Engineer: The target is ribonuclease T1, with this sequence: MQFTALFLSLVAVASAAPTELLSRDATTCGTVYYSASQVDSASQAACQYVQNGGTAGGSTYPHKYNNYEGFDFPVNGPYYEFPIKSGGAYTGGSPGADRVVINGNCDEAGVITHRGASGNNFVGCSGTS

The starting minibinder is: MSEEKRKELLKKAEELVKEYSGKLNEKIAIYIIKKFFEKYKKYIKKGDPSYIIQKFYRFLDFNQGKDLKEVVIKFFEEILQ

Backbone model:
């Protein structure tokens, strides 16, 4: 009985993988740093909108991102882009230059930016290529 | 399409944008573009409505901070060339 209960506890502790994923999700877009928790918060907000079929305020975000730039995302599409802001969750208004990208299952695909890109293109933030 | 038809369609697009000018936001802009494409698809041989909307998303990003009415009209000028 005690040995079986210890195995169940160890299985629950094995879920620590999310902590490693959060540490890998921190990123820099041009000169703008976003912590792992900022990336996760933006991705979770995007996920709620995608799941409910809505957008933030009067904006178009989130909407499908077709990956014209050809990023090698670690998860399959379809993809959606949503603004990430230093001051808190995007709720409408000017989107700025930076986007989280999620897929239809709300997996985090990457972070992209207009900063340093030509025209209206995207380039990857650190860790997205 | 002929230059005369292009100018006519652009005028129709401007009228449609003016109709919504008092309540224009980005969602309404998408609606305007979709309605225009649907109504005039006979003359607009782009072939893929989702491509037009994807182009508009990038156009919005490139024109952030500008007057949205002017941005939408400029977008119509580009897609009707």
């Amino acid at each position: 009985m005690q040995f079986t209960a210890l195995f169940l506890s160890l299985v629950a502790v094995a879920s620590a993988a999310p902590t490693e994923l959060l540490s890998r999700d921190a990123t820099t877009c041009g000169t703008v740093y976003y912590s792992a928790s900022q990336v996760d918060s933006a991705s979770q907000a995007a996920c709620q909108y995608v799941q409910n079929g809505g957008t933030a305020g009067g904006s178009t975000y989130p909407h499908k991102y077709n990956n014209y730039e050809g990023f090698d995302f670690p998860v399959n599409g379809p993809y959606y882009e949503f603004p990430i802001k230093s001051g808190g969750a995007y709720t409408g208004g000017s989107p700025g230059a930076d986007r989280v990208v999620i897929n239809g299952n709300c997996d985090e695909a990457g972070v992209i930016t207009h900063r340093g890109a030509s025209g209206n293109n995207f380039v990857g933030c650190s860790g997205t290529s | 399409m002929s230059e005369e038809k292009r100018k006519e369609l652009l005028k129709k697009a401007e009228e449609l944008v003016k109709e919504y000018s008092g309540k224009l936001n980005e969602k309404i802009a998408i609606y305007i573009i979709k309605k225009f494409f649907e109504k005039y698809k006979k003359y607009i041989k782009k072939g893929d409505p989702s491509y037009i909307i994807q182009k508009f998303y990038r156009f919005l990003d490139f024109n952030q901070g500008k007057d949205l009415k002017e941005v939408v009209i400029k977008f119509f000028e580009e897609i009707l060339q």

All structures and binding effects discussed here are computed, not measured.

In the first trial, what does Y57→E do in the binder's third helix?

Analyst: Predicted affinity falls sharply. Binder Y57 rests against target T60 and H63, and with glutamate there, no reliable bound arrangement emerges. A charged carboxylate is probably a poor substitute for the broad ring covering that patch. The starting design stays as the parent, the best design so far and the base for the next edit.

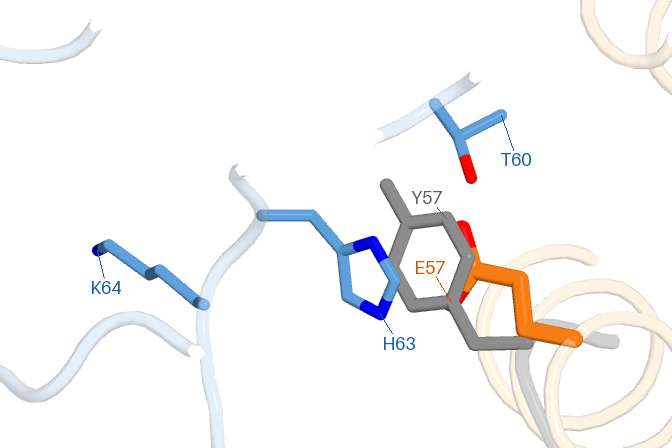
Binder edit Y57→E near target T60, H63 and K64, with the old side chain in gray, the new one in orange and target residues in blue. In every panel, a dashed line is a polar contact in that particular model; the text counts only contacts that most of the models share.

Engineer: What about I30→T, in the second helix?

Analyst: Predicted affinity rises, and this design becomes the parent. Isoleucine lies against target T60, whereas threonine only grazes it. Since less contact accompanies a better result, a smaller side chain may let the surrounding interface settle more comfortably.

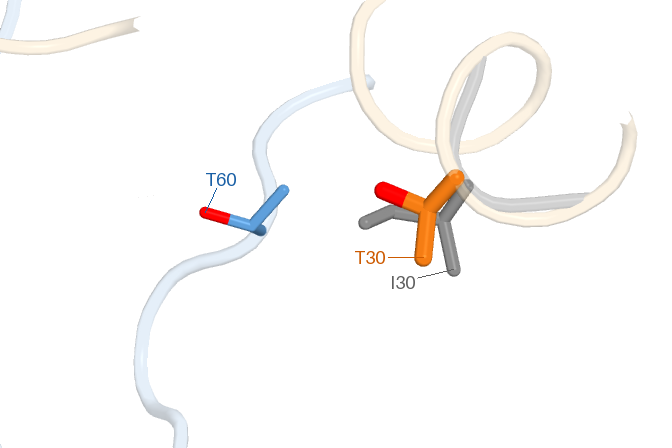
Binder edit I30→T beside target T60.

Engineer: How does R58→N, in the third helix, fare?

Analyst: It is expected to be a far weaker binder, so the parent stands. Binder R58 forms a salt bridge with target E69, hydrogen bonds to the backbone of target N120, and lies against target N120 and F122. With asparagine, the binder cannot be placed with confidence. The short, neutral amide probably lacks the reach and charge this site calls for.

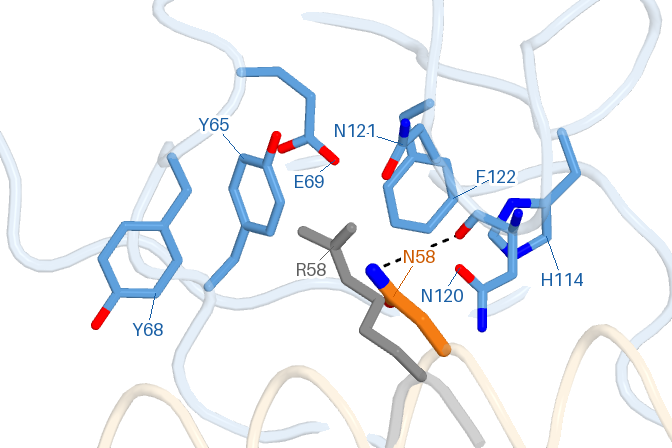
Binder edit R58→N among target Y65, Y68, E69, H114, N120, N121 and F122.

Engineer: And S50→D, earlier in that helix?

Analyst: Predicted affinity increases, and D50 joins T30 in the parent. Neither serine nor aspartate touches the target consistently, so contacts don't explain the gain. Aspartate near the start of a helix can stabilize it, which is one possible reason.

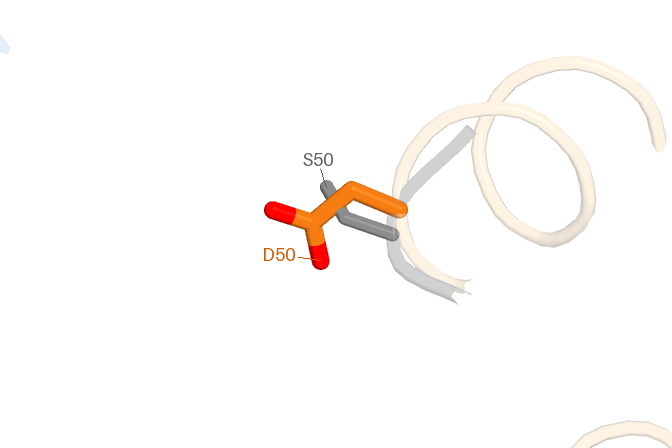
Binder edit S50→D, with no target residue close enough to draw.

Engineer: What does R58→N do now that D50 is present?

Analyst: Predicted affinity again falls steeply, and arginine stays. Asparagine keeps the contact with target N120, including the backbone hydrogen bond, but loses target E69 and F122. Elsewhere, binder Q54 loses its hydrogen bond to the target K64 backbone and its contact with target N66, while binder F62 leaves target G119. Arginine may therefore help seat its neighbours too.

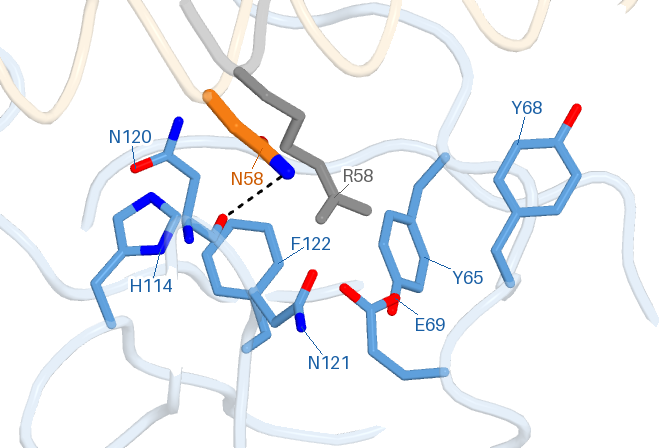
Binder edit R58→N, with target residues including E69, N120 and F122.

Engineer: What comes of E77→K, in the fourth helix?

Analyst: Predicted affinity is essentially unchanged, and the parent keeps E77. Neither side chain has a lasting contact with the target, which probably explains why even a charge reversal matters so little.

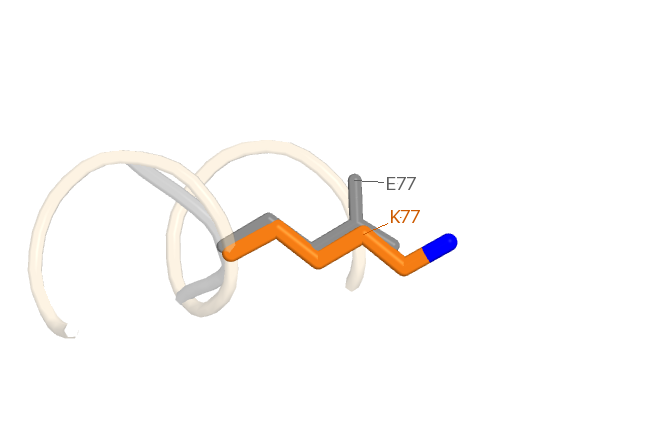
Binder edit E77→K, with no target residue within drawing range.

Engineer: And K27→E, in the second helix?

Analyst: Predicted affinity decreases, so the edit is dropped. Lysine hydrogen bonds to target T55 and the backbone of target G57. Glutamate loses both bonds, plausibly because its carboxylate cannot donate hydrogen bonds as lysine's ammonium group does. It still touches target G58 and keeps the backbone-to-backbone bond there, which needs no particular side chain.

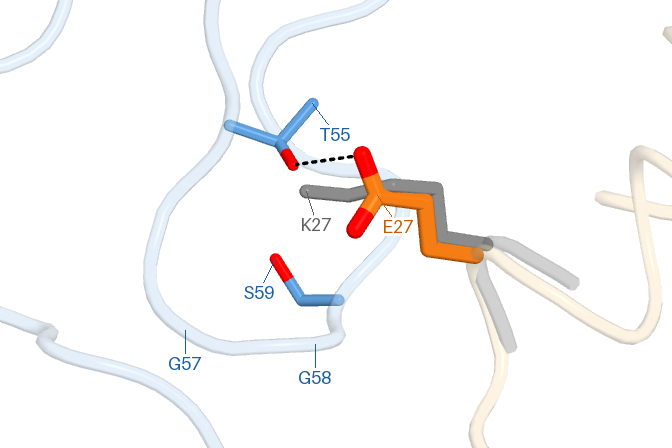
Binder edit K27→E beside target T55, G57, G58 and S59.

Engineer: Back in the third helix, what happens with R58→H?

Analyst: The design is expected to be a much weaker binder and is set aside. No dependable complex emerges to compare with arginine's hold on target E69, N120 and F122. Histidine is shorter and mostly uncharged at neutral pH, so it probably cannot replace the salt bridge.

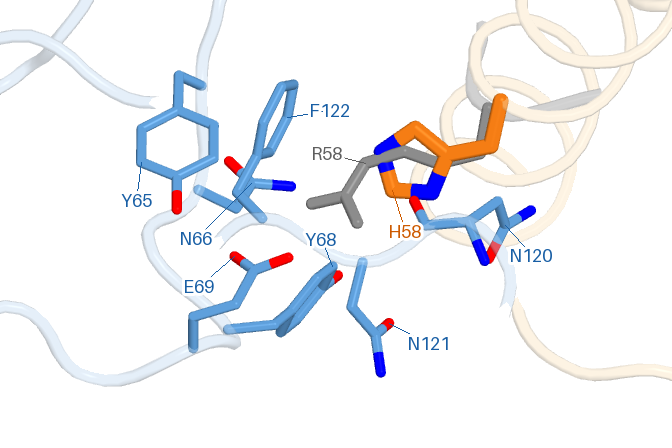
Binder edit R58→H among target Y65, N66, Y68, E69, N120, N121 and F122.

Engineer: How about Y57→K, next door?

Analyst: There is a large fall in predicted affinity, and tyrosine is retained. Where the ring meets target T60 and H63 in the parent, lysine leaves the binder's placement uncertain. Both charges fare badly here, suggesting that the loss of tyrosine matters more than the sign of the charge.

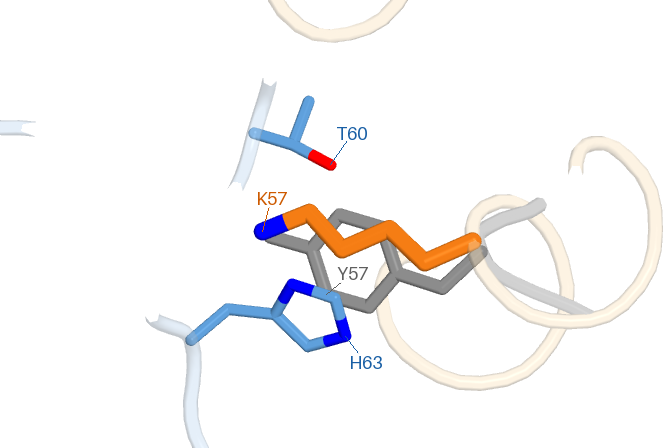
Binder edit Y57→K near target T60 and H63.

Engineer: What does T30→V do in the second helix?

Analyst: This is expected to be a stronger binder, and the parent now carries V30 and D50. Valine, like threonine, only brushes target T60, so the contacts offer no explanation. The two have similar shapes, with a methyl in valine replacing threonine's hydroxyl. The position may suit a side chain that is smaller than isoleucine yet still nonpolar.

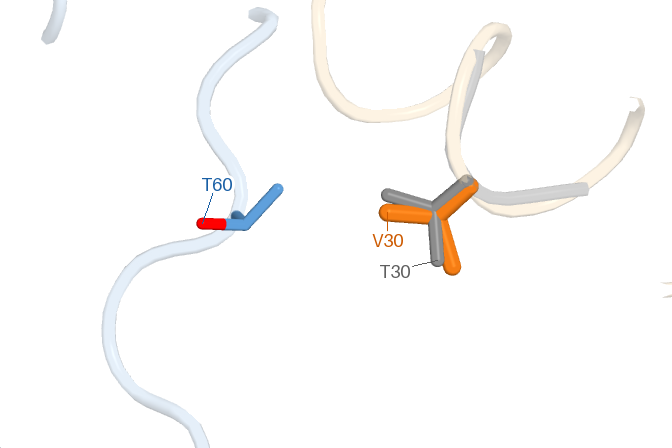
Binder edit T30→V beside target T60.

Engineer: How does R58→N fare on this parent?

Analyst: Predicted affinity decreases greatly, and R58 remains. Asparagine touches target H114 and N120 and bonds to the latter's backbone, but target E69 and F122 are lost. Binder Y51 and Q54 gain contacts with target Y68, while binder N25 and E26 lose theirs with the target loop at G58 and S59. The binder seems to shift, and its new contacts apparently do not compensate.

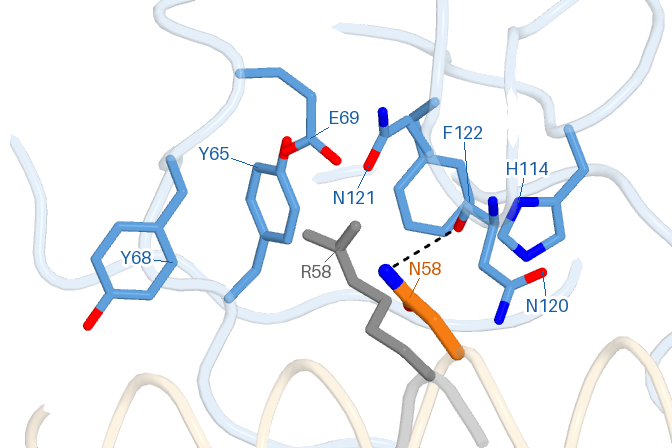
Binder edit R58→N, with target residues including Y68, E69, H114, N120 and F122.

Engineer: What is the result of Y57→R?

Analyst: A far weaker binder is expected, so the parent is unchanged. The binder has no trustworthy placement on the target. Arginine has a flat end group, but that group is charged and sits on a flexible chain, so it probably cannot reproduce tyrosine's fit against target T60 and H63.

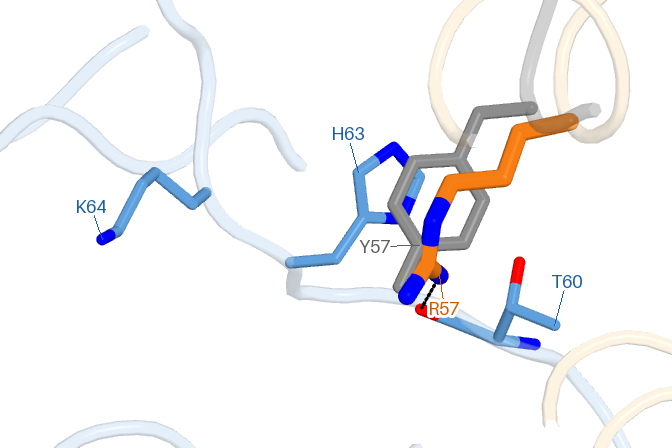
Binder edit Y57→R near target T60, H63 and K64.

Engineer: And E77→K, with V30 in place?

Analyst: Predicted affinity again stays about level, and the edit is not carried forward. This fourth-helix position makes no persistent contact with the target under either charge.

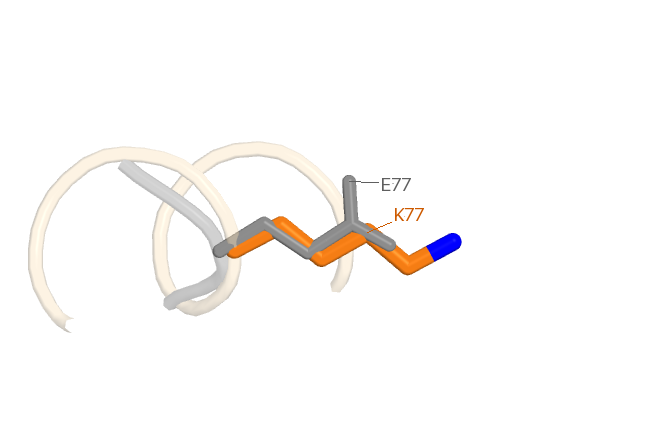
Binder edit E77→K, with no target residue near enough to appear.

Engineer: What does Y57→H do?

Analyst: Predicted affinity falls a long way, and the parent keeps tyrosine. Histidine preserves the contacts with target T60 and H63 and even adds a hydrogen bond to that threonine, so the contacts alone don't account for the loss. Its smaller, more polar ring may cover the patch less well, and a new hydrogen bond need not repay the cost of shedding water.

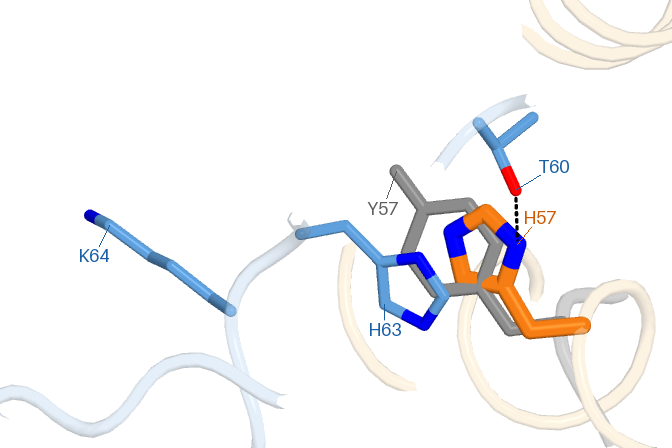
Binder edit Y57→H near target T60, H63 and K64.

Engineer: Further along the third helix, how does D61→E turn out?

Analyst: Predicted affinity decreases sharply, so aspartate stays. Both side chains hydrogen bond to target Y61 and H114, lie against that histidine, and form a salt bridge with target R99, while sitting near the like charge of target E81. The losses come elsewhere: binder E26 leaves target S59, binder F62 leaves target G119, and binder Q64 loses its hydrogen bond to the target G96 backbone. Fitting an extra methylene into the same polar network may push the binder out of position.

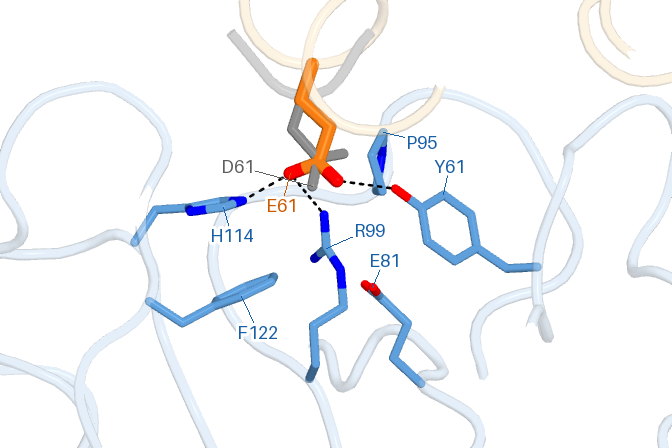
Binder edit D61→E among target Y61, E81, P95, R99, H114 and F122.

Engineer: What about Y57→P?

Analyst: The edit is expected to give a much weaker binder and is discarded. No convincing bound structure emerges. Proline removes the aromatic ring that meets target T60 and H63, and because it lacks a backbone amide hydrogen, it may also distort the third helix.

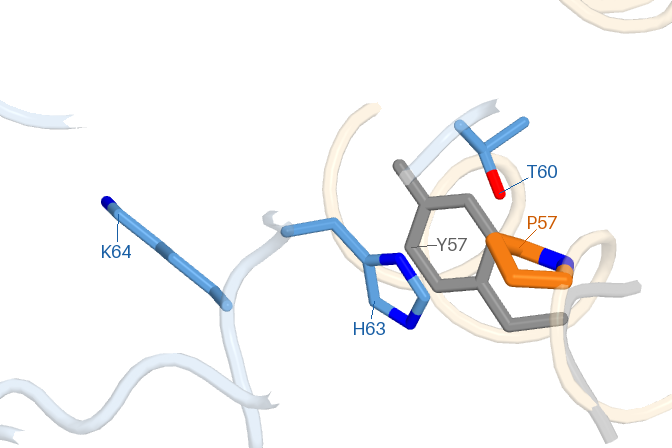
Binder edit Y57→P near target T60, H63 and K64.

Engineer: How does R58→E compare with the parent?

Analyst: Predicted affinity falls far below that of the parent, which keeps arginine. How the binder would sit is unresolved. Glutamate probably turns the attraction to target E69 into repulsion, and it offers less length to lay against target N120 and F122.

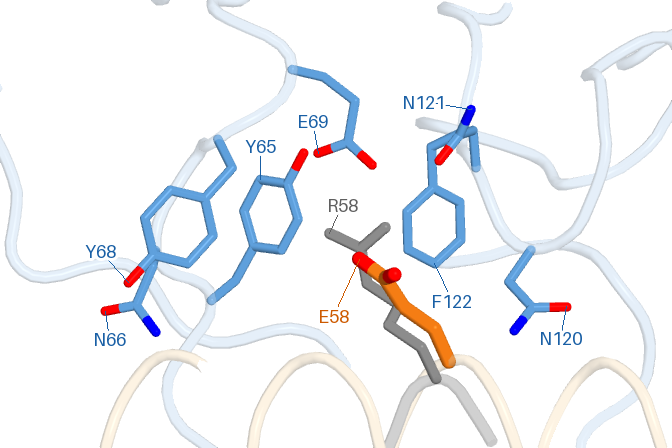
Binder edit R58→E among target Y65, N66, Y68, E69, N120, N121 and F122.

Engineer: And what does Y57→W do?

Analyst: It brings a large decrease in predicted affinity, and Y57 stays. Tryptophan still meets target T60 and H63, but contacts with the adjoining stretch of loop change. Binder K27 gains a contact with target S59 yet loses its backbone hydrogen bond to target G58, and binder N25 no longer touches that glycine. The bulkier ring may disturb the pairing of the two backbones, so being aromatic does not seem to be enough.

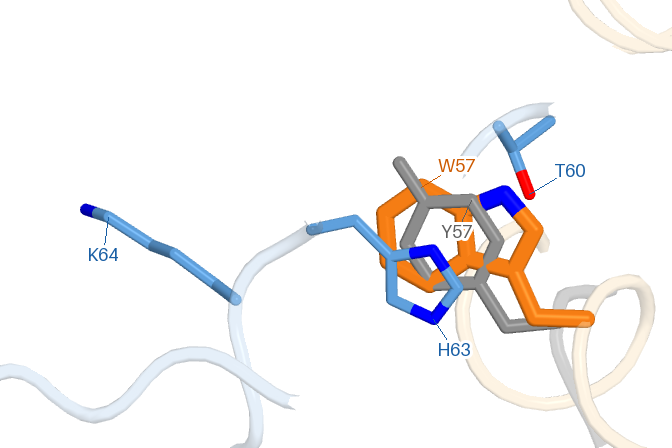
Binder edit Y57→W near target T60, H63 and K64.

Engineer: Which design is best overall?

Analyst: The one carrying I30→V + S50→D, with valine reached by way of threonine. It is expected to be a far stronger binder than the starting design, and its interface is predicted with confidence. Its sequence is: MSEEKRKELLKKAEELVKEYSGKLNEKIAVYIIKKFFEKYKKYIKKGDPDYIIQKFYRFLDFNQGKDLKEVVIKFFEEILQ

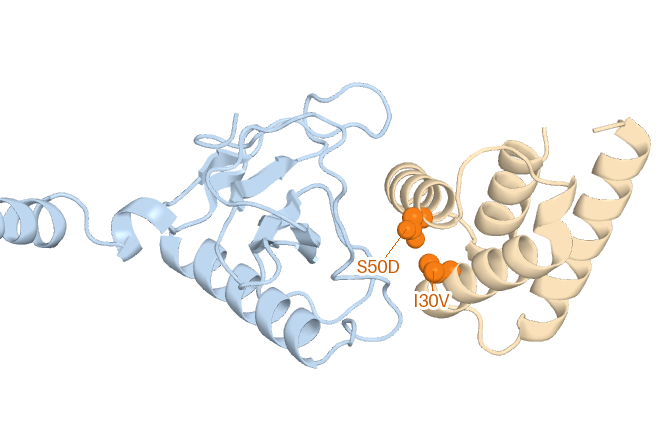
The whole final complex, with the target in pale blue, the binder in pale orange and the changed binder side chains, V30 and D50, as orange spheres.

Engineer: What does this target want from a binder?

Analyst: The predictions favor three closely fitted side chains on the binder's third helix. Position 57 does best with tyrosine against target T60 and H63. Position 58 favors arginine, long and positive, to pair with target E69 and lie along target N120 and F122. Position 61 favors the short acid, aspartate, among target Y61, R99 and H114.

Alongside these, binder N25, E26 and K27 hold the target loop around G58, with the hydrogen bond donor lysine preferred over glutamate at binder position 27. Binder Q54 bonds to the target K64 backbone, binder F62 covers target G119 and N120, and binder Q64 engages target S94 through G96, though no trial tests substitutes for those three.

The predicted gains come from positions with little or no target contact: a small nonpolar valine at binder position 30 and an aspartate at 50. Binder position 77 tolerates either charge. The predictions argue against charged residues, proline, or a smaller or larger ring at 57, against shorter neutral or acidic residues at 58, and against lengthening the acid at 61, even where a substitute appears to keep the same local contacts.